# Designing an antibody against antibiotic biosynthesis monooxygenase

Our target is a bacterial antibiotic biosynthesis monooxygenase: MISVVATITAREGGLPELLEHINDNLPSVRAEHGCIEYLPMVDAESGMAAQVNDSNVVIMLEKWETMEALHDHAIAPHMLDYREKVKDIVQSVSLKVLEPA

We start from this Fv, its heavy chain (HC) and light chain (LC) each numbered sequentially: VH: QVQLQQSGPRLVRPSQTLSLTCAISGDSISASRAFYSWIRQSPSRGLEWLGRTLYTGKWYNDYAVSVKSRITVNPDTSRNQFTLQLNSVTPEDTALYYCAREKWDYDGDKYTLKFYWGQGTLVTVSS VL: QSALTQPASVSGSPGQSITISCTGTSSDVEYLGFVNWYQQHPDKAPKVLLYEVSQRPSGVSSRFSGSKSGNTASLTISGLQAEDQADYHCSSDGFIEIMVFGGGTKLTVL

Here is the predicted structure of the unmutated complex.
């Protein structure tokens, strides 16, 4: 099992449009072989003083059965089409690819 | 055994189009999990990725931001090759150009990379 | 201007261990993804030394190892040999740019 944390930073004011594209793509991603979880996440209102907030960030929480599934996901036609749609919205992507300790 | 063989001119005049060809032997250009890139190298800038093509049900291209307005990478399945076209060249485009093939294989246990380079073509842009 | 910063040069004596760093410095690569390392001898094409941070291709000596911590990847060469004198490059994948290279590091074996 492979876990991924993708931190995606949109340009100022771009997060709503980015989320539309992410949400349109969810059914296709979740139908991929080896996709266990694929969840777009944004800051919750926790009231905790230590919480770091960034209103232009979406975090993708993902789980994949195998490294092969994750690599196949990265080049799936719907992912390549999605990337073309969001290139002018996304400023940066930070990835952590993780395995159980 | 997969090999990449480059061809194309070594001298190009400013404002013209640089065109290079990379022929693949030992496997199909449309093989799964295979990426075909153009990479250049100069003493002042080091290695610089320019763009790629890949097949996954259809052909997709990705281009470096620095050249995306001037570059085209074209696969040709009938000749098992891919080409670079770089328009409107300047002397800053003088470099050693490589084609490369990145092939990822899964053996049920391990996801492995085989990375192949062409022999390199030194292209000088000068009048 | 490279999105990945490498030291321009490093040196070591035979038998020593040395480490070459590769640090993300641009908004396009704020956190390193999958990192590859390449060895390039003079007048030759580069070859993959490590891929996915620490994986060695068949035929690459176990003297070459890789790690990543935060926004920095490291290549370590143990038991330094004269034949290790070469240029070393890192690359990382990015969302906007599929592959970005570091500026390269010249290793001199003294």

Every structure and outcome here is a model's prediction, untested by experiment.

## Round 1

Upon HC D107E/Y111L and LC Y31R/M99E, the complex is predicted to form far less readily. In the starting design, our first reference, HC Y111 rests against target M67 and H71, and LC Y31 against target S94, L95 and K96. Losing both rings may be the cost, since the other changed positions make no steady contact.

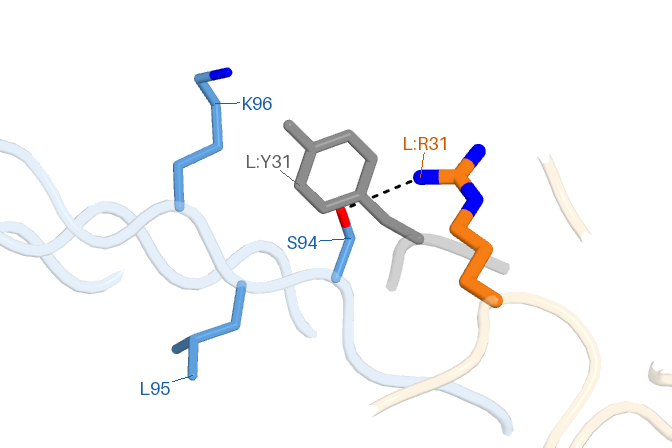
LC Y31R by target S94, L95 and K96, with the old side chain gray, the new one orange and the target blue. These views use one predicted model apiece and draw its polar contacts as dashes; the text goes by what most predictions agree on, which may be fewer bonds.

## Round 2

According to the structural model, HC Y106W with LC F34L/F95D greatly decreases binding. Consider LC F95, in CDR-L3, which lies against target R83, V86, V90 and V93. Aspartate would put a charge among those valines, a plausible penalty, although the rings facing target E68 and H71 change too.

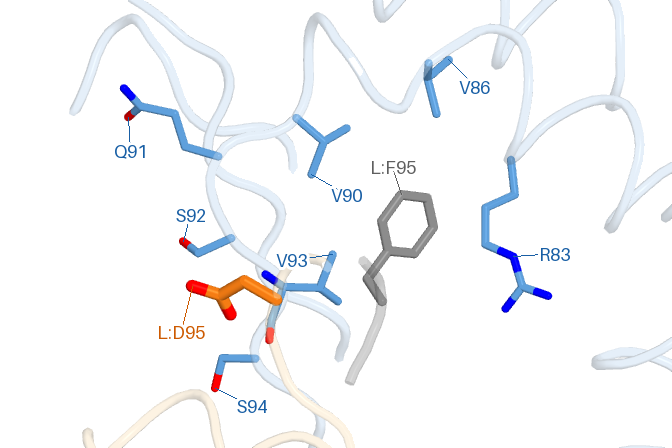
LC F95D, overlaid on the reference pose, by target R83, V86, V90 and V93.

## Round 3

Binding-wise, the HC T56V/K58E/Y60M and LC I98D variant is predicted to be severely impaired. In the reference, CDR-H2 holds target D81 through a salt bridge from HC K58 and a hydrogen bond from HC Y60. Glutamate would repel that aspartate, and methionine cannot donate the bond.

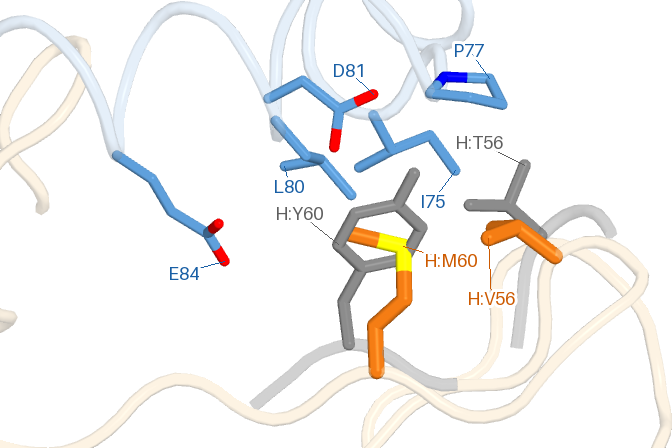
HC T56V/Y60M, overlaid on the reference pose, by target P77, L80 and D81.

## Round 4

With HC T56P/Y60I and LC F34A, interaction is expected to be strongly disfavoured. Both HC positions ordinarily touch target P77, while LC F34 meets target H71. Proline may distort CDR-H2, and isoleucine may fit less well than a flat ring, but we have no reliable pose to check.

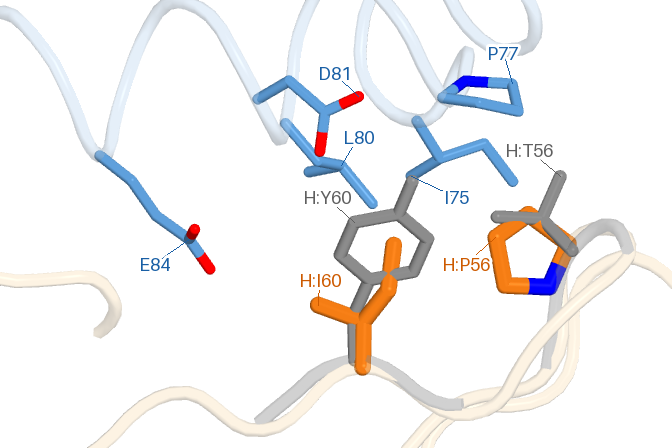
HC T56P/Y60I, overlaid on the reference pose, by target I75, P77 and L80.

## Round 5

Here we model HC R52Y/Y60L/Y106F, and it appears to impair binding badly. HC R52 sits near target R83, so removing its positive charge could ease repulsion. Any such benefit seems outweighed, perhaps by losing the HC Y60 ring from target P77 and L80.

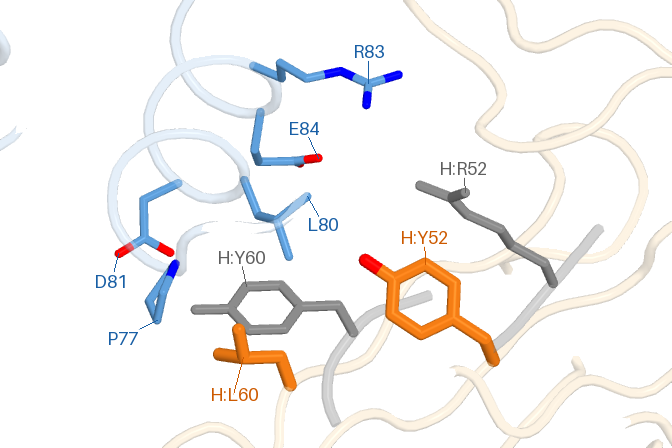
HC R52Y/Y60L by target P77, L80, D81 and R83.

## Round 6

It would seem that HC R52A with LC D28Q/E30D/L32S leaves predicted affinity far lower. Again the charge near target R83 goes, while in CDR-L1, LC E30 and L32 only graze target S92 and L95 to begin with. These contacts do not explain so large a loss.

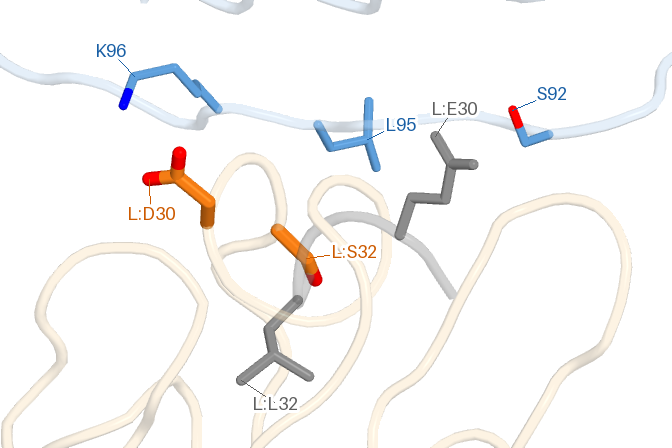
LC E30D/L32S, overlaid on the reference pose, by target S92, L95 and K96.

## Round 7

Upon HC Y111F and LC E52D/F95H, the modelled complex forms much less readily. LC E52, in CDR-L2, hydrogen-bonds to target H71, and the shorter aspartate may not reach. Histidine keeps a ring at LC 95, but a more polar one, probably less suited to the target's valines.

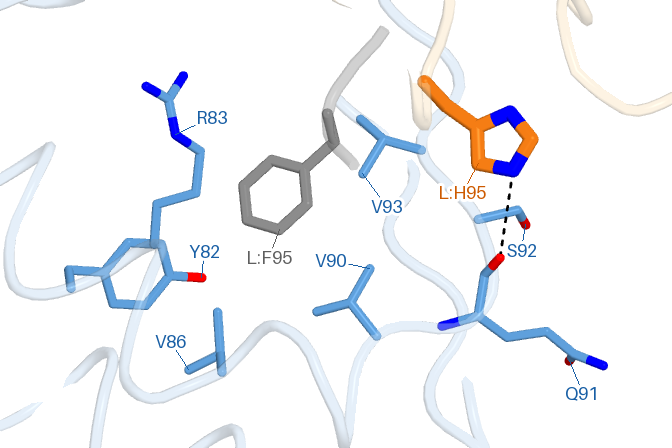
LC F95H by target R83, V86, V90 and V93.

## Round 8

According to the model, HC S30T/Y60F with LC I98L greatly increases binding, and this becomes our reference. Without the hydroxyl, HC F60 gives up hydrogen bonds to target D81 and the P77 backbone, yet stays against L80. Neither HC T30 nor LC L98 makes steady contact.

The pose also shifts: HC T56 gains target I75, LC F34 leaves target H71, and LC F95 moves from the target's R83 and valine patch toward H71 and A74. Better seating may repay the lost bonds, though we cannot credit any single change.

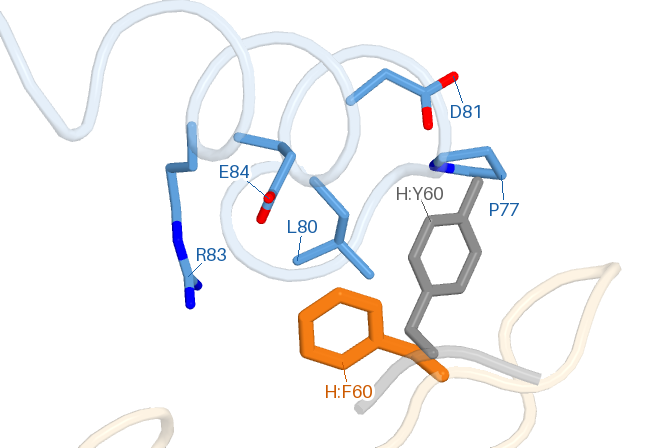
HC Y60F by target P77, L80 and D81.

## Round 9

In binding terms, the HC R33A/F60D/Y106F and LC F95N variant is predicted to be much weaker. Alanine removes the salt bridges from CDR-H1 to target E68 and D72, and HC F106 lacks the hydroxyl that probably bonds to target H71. Polar groups also replace the rings against target L80 and I75. Any of these could hurt.

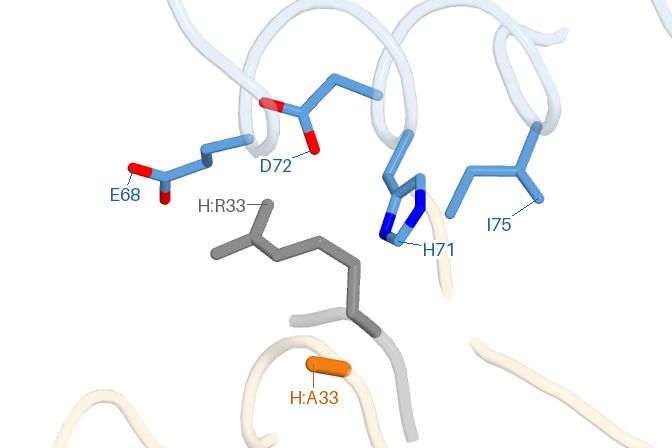
HC R33A, overlaid on the reference pose, by target E68 and D72.

## Round 10

With HC F60Y/W104Y and LC I96D, the computed interaction is heavily disfavoured. The hydroxyl returns near target L80, the CDR-H3 ring against target H71 shrinks, and an acid replaces the isoleucine touching target A74. Added polarity at these packing sites is a possible cause.

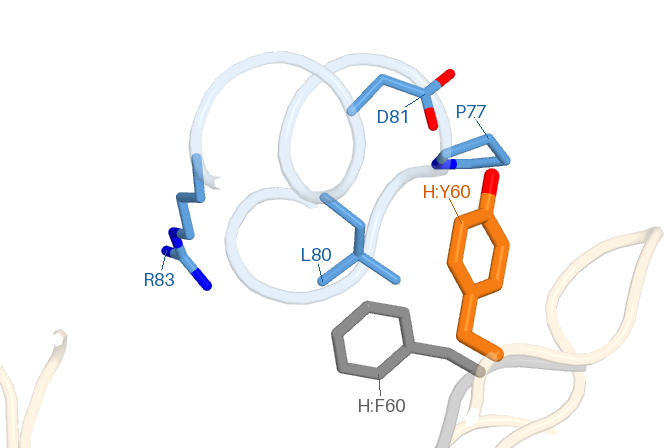
HC F60Y by target P77, L80, D81 and R83.

## Round 11

What we model next is HC T56N/G57E/K58R with LC L32F, and it appears to enhance binding, so we carry it forward as the reference. HC N56 keeps threonine's hydrogen bond to the target I75 backbone, though not its packing, and HC R58 keeps the salt bridge to target D81.

HC E57 now reaches target P77, where glycine offered no side chain, and LC I96 picks up target I75. That added packing may explain the gain; LC F32 has no steady contact.

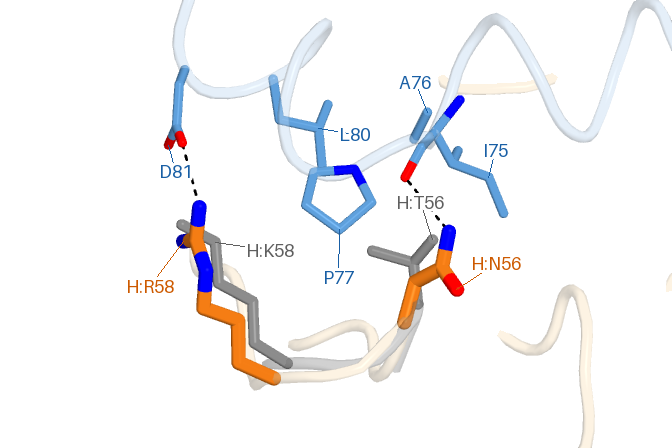
HC T56N/K58R by target I75, P77 and D81.

## Round 12

HC F60Y with LC E30G/D93L would seem to leave modelled affinity much lower. In the reference, HC F60 covers target P77 and L80, LC E30 merely brushes target S92 and V93, and LC D93 makes no lasting contact. The hydroxyl is a suspect, but so is altered LC loop shape.

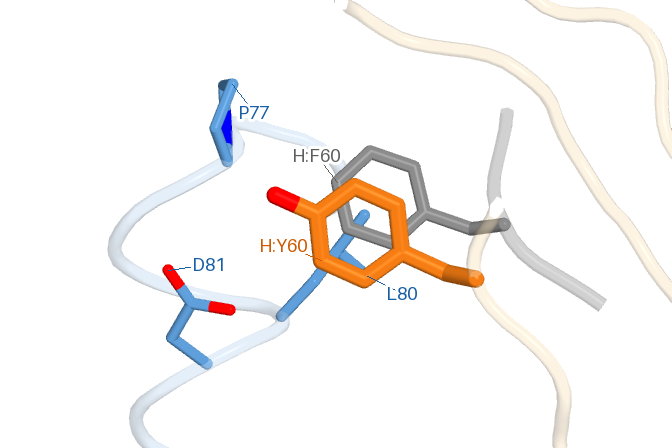
HC F60Y by target P77, L80 and D81.

## Round 13

Upon HC R33K/F60Y and LC F32L, the complex is expected to form far less readily. Yet HC K33 still pairs with target E68 and D72, and HC Y60 still covers target P77 and L80.

The pose moves, however: HC Y106 loses target H71 and LC F95 loses target I75, while HC Y111 gains target E68 and H71. That exchange may be a poor one, even with the charge pairs intact.

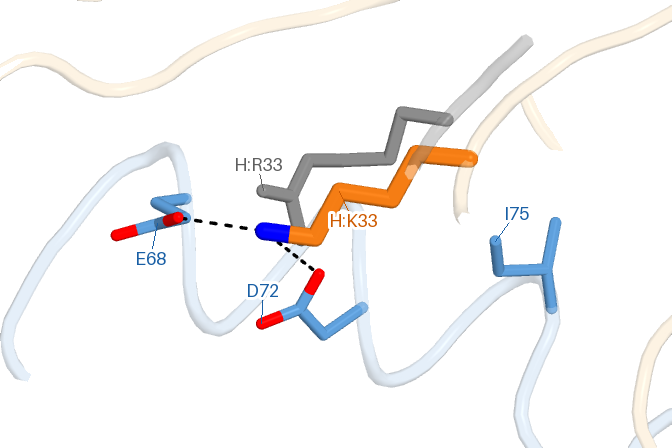
HC R33K by target E68, D72 and I75.

## Round 14

According to the structural model, HC N56Y/F60Y/K103S sharply decreases binding. A bulky tyrosine at HC 56 may break the hydrogen bond to the target I75 backbone, whereas HC K103 has no steady contact to lose. Notice that restoring HC Y60 again accompanies a large loss, though we have not seen it alone.

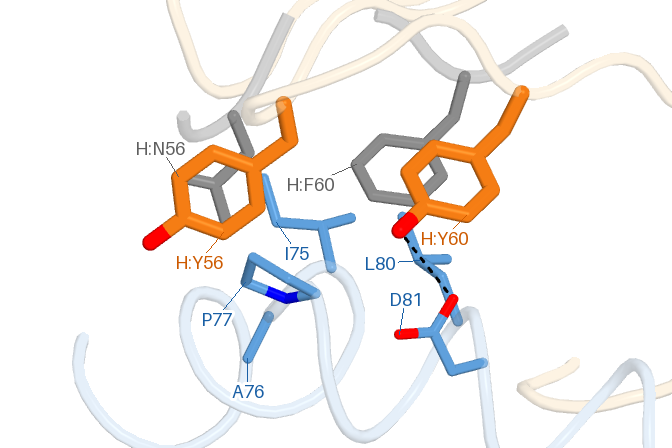
HC N56Y/F60Y by target I75, P77, L80 and D81.

## Round 15

Binding-wise, the HC E57M/R58K and LC F95T variant is computed to be greatly impaired. Threonine probably cannot span target H71, A74 and I75 as LC F95 does. Lysine at HC 58 pairs with target D81 in earlier references, so I would look first to the lost ring, or to the methionine beside target P77.

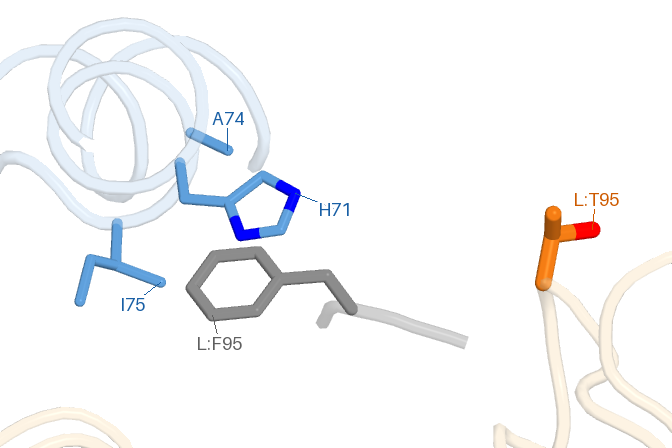
LC F95T, overlaid on the reference pose, by target H71, A74 and I75.

## Round 16

With HC Y111F and LC V29A/F34S, interaction is predicted to be favoured, giving us a new reference. In CDR-H3, HC Y111 only skims target M67, whereas HC F111 settles against target E68 and H71. Neither LC position makes steady contact before or after.

As the pose shifts, LC F95 regains target R83, HC N56 gains target P77, and HC Y106 releases target H71. The new ring's packing may help, but it is no guarantee: similar contacts accompany a loss in round 13, as does the same change in round 7.

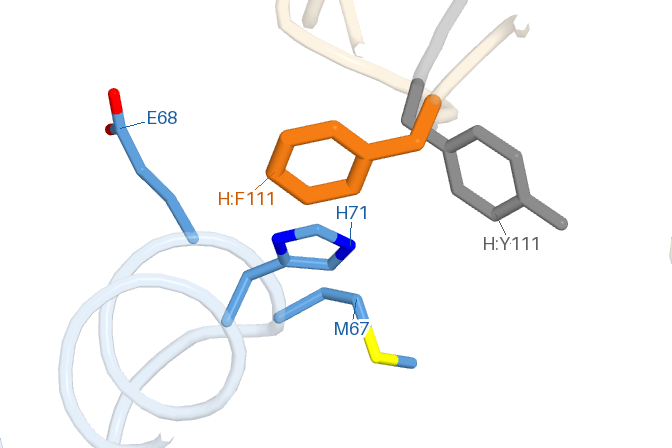
HC Y111F by target M67, E68 and H71.

## What this target wants

The best design combines rounds 8, 11 and 16, and is predicted to bind far better than the start: VH: QVQLQQSGPRLVRPSQTLSLTCAISGDSITASRAFYSWIRQSPSRGLEWLGRTLYNERWFNDYAVSVKSRITVNPDTSRNQFTLQLNSVTPEDTALYYCAREKWDYDGDKFTLKFYWGQGTLVTVSS VL: QSALTQPASVSGSPGQSITISCTGTSSDAEYFGSVNWYQQHPDKAPKVLLYEVSQRPSGVSSRFSGSKSGNTASLTISGLQAEDQADYHCSSDGFIELMVFGGGTKLTVL

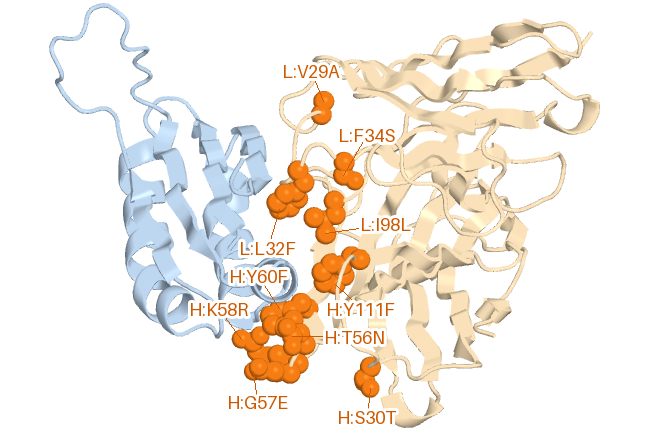
The final complex, target pale blue and binder pale orange, with side chains that differ from the start as orange spheres.

So what do the predictions favour? First, positive charges facing the target's helical acids: arginine at HC 33 for target E68 and D72, and at HC 58 for target D81. Framework residue HC D62 adds a salt bridge to target R83, though it also lies near the like-charged E84.

Second, they favour nonpolar rings: HC F60 on target P77 and L80, HC F111 on target E68 and H71, and LC F95 on target R83, V86, V90 and V93. Around these, HC F35 and L54 cover target I75, the small polar HC N56 bonds to its backbone, and HC E57 and Y106 meet target P77 and E68 respectively.

They argue against small or polar residues at LC 95, acids at HC 58 or 60, and restoring the HC 60 hydroxyl. Because every change comes with others, these preferences remain inferences about combinations.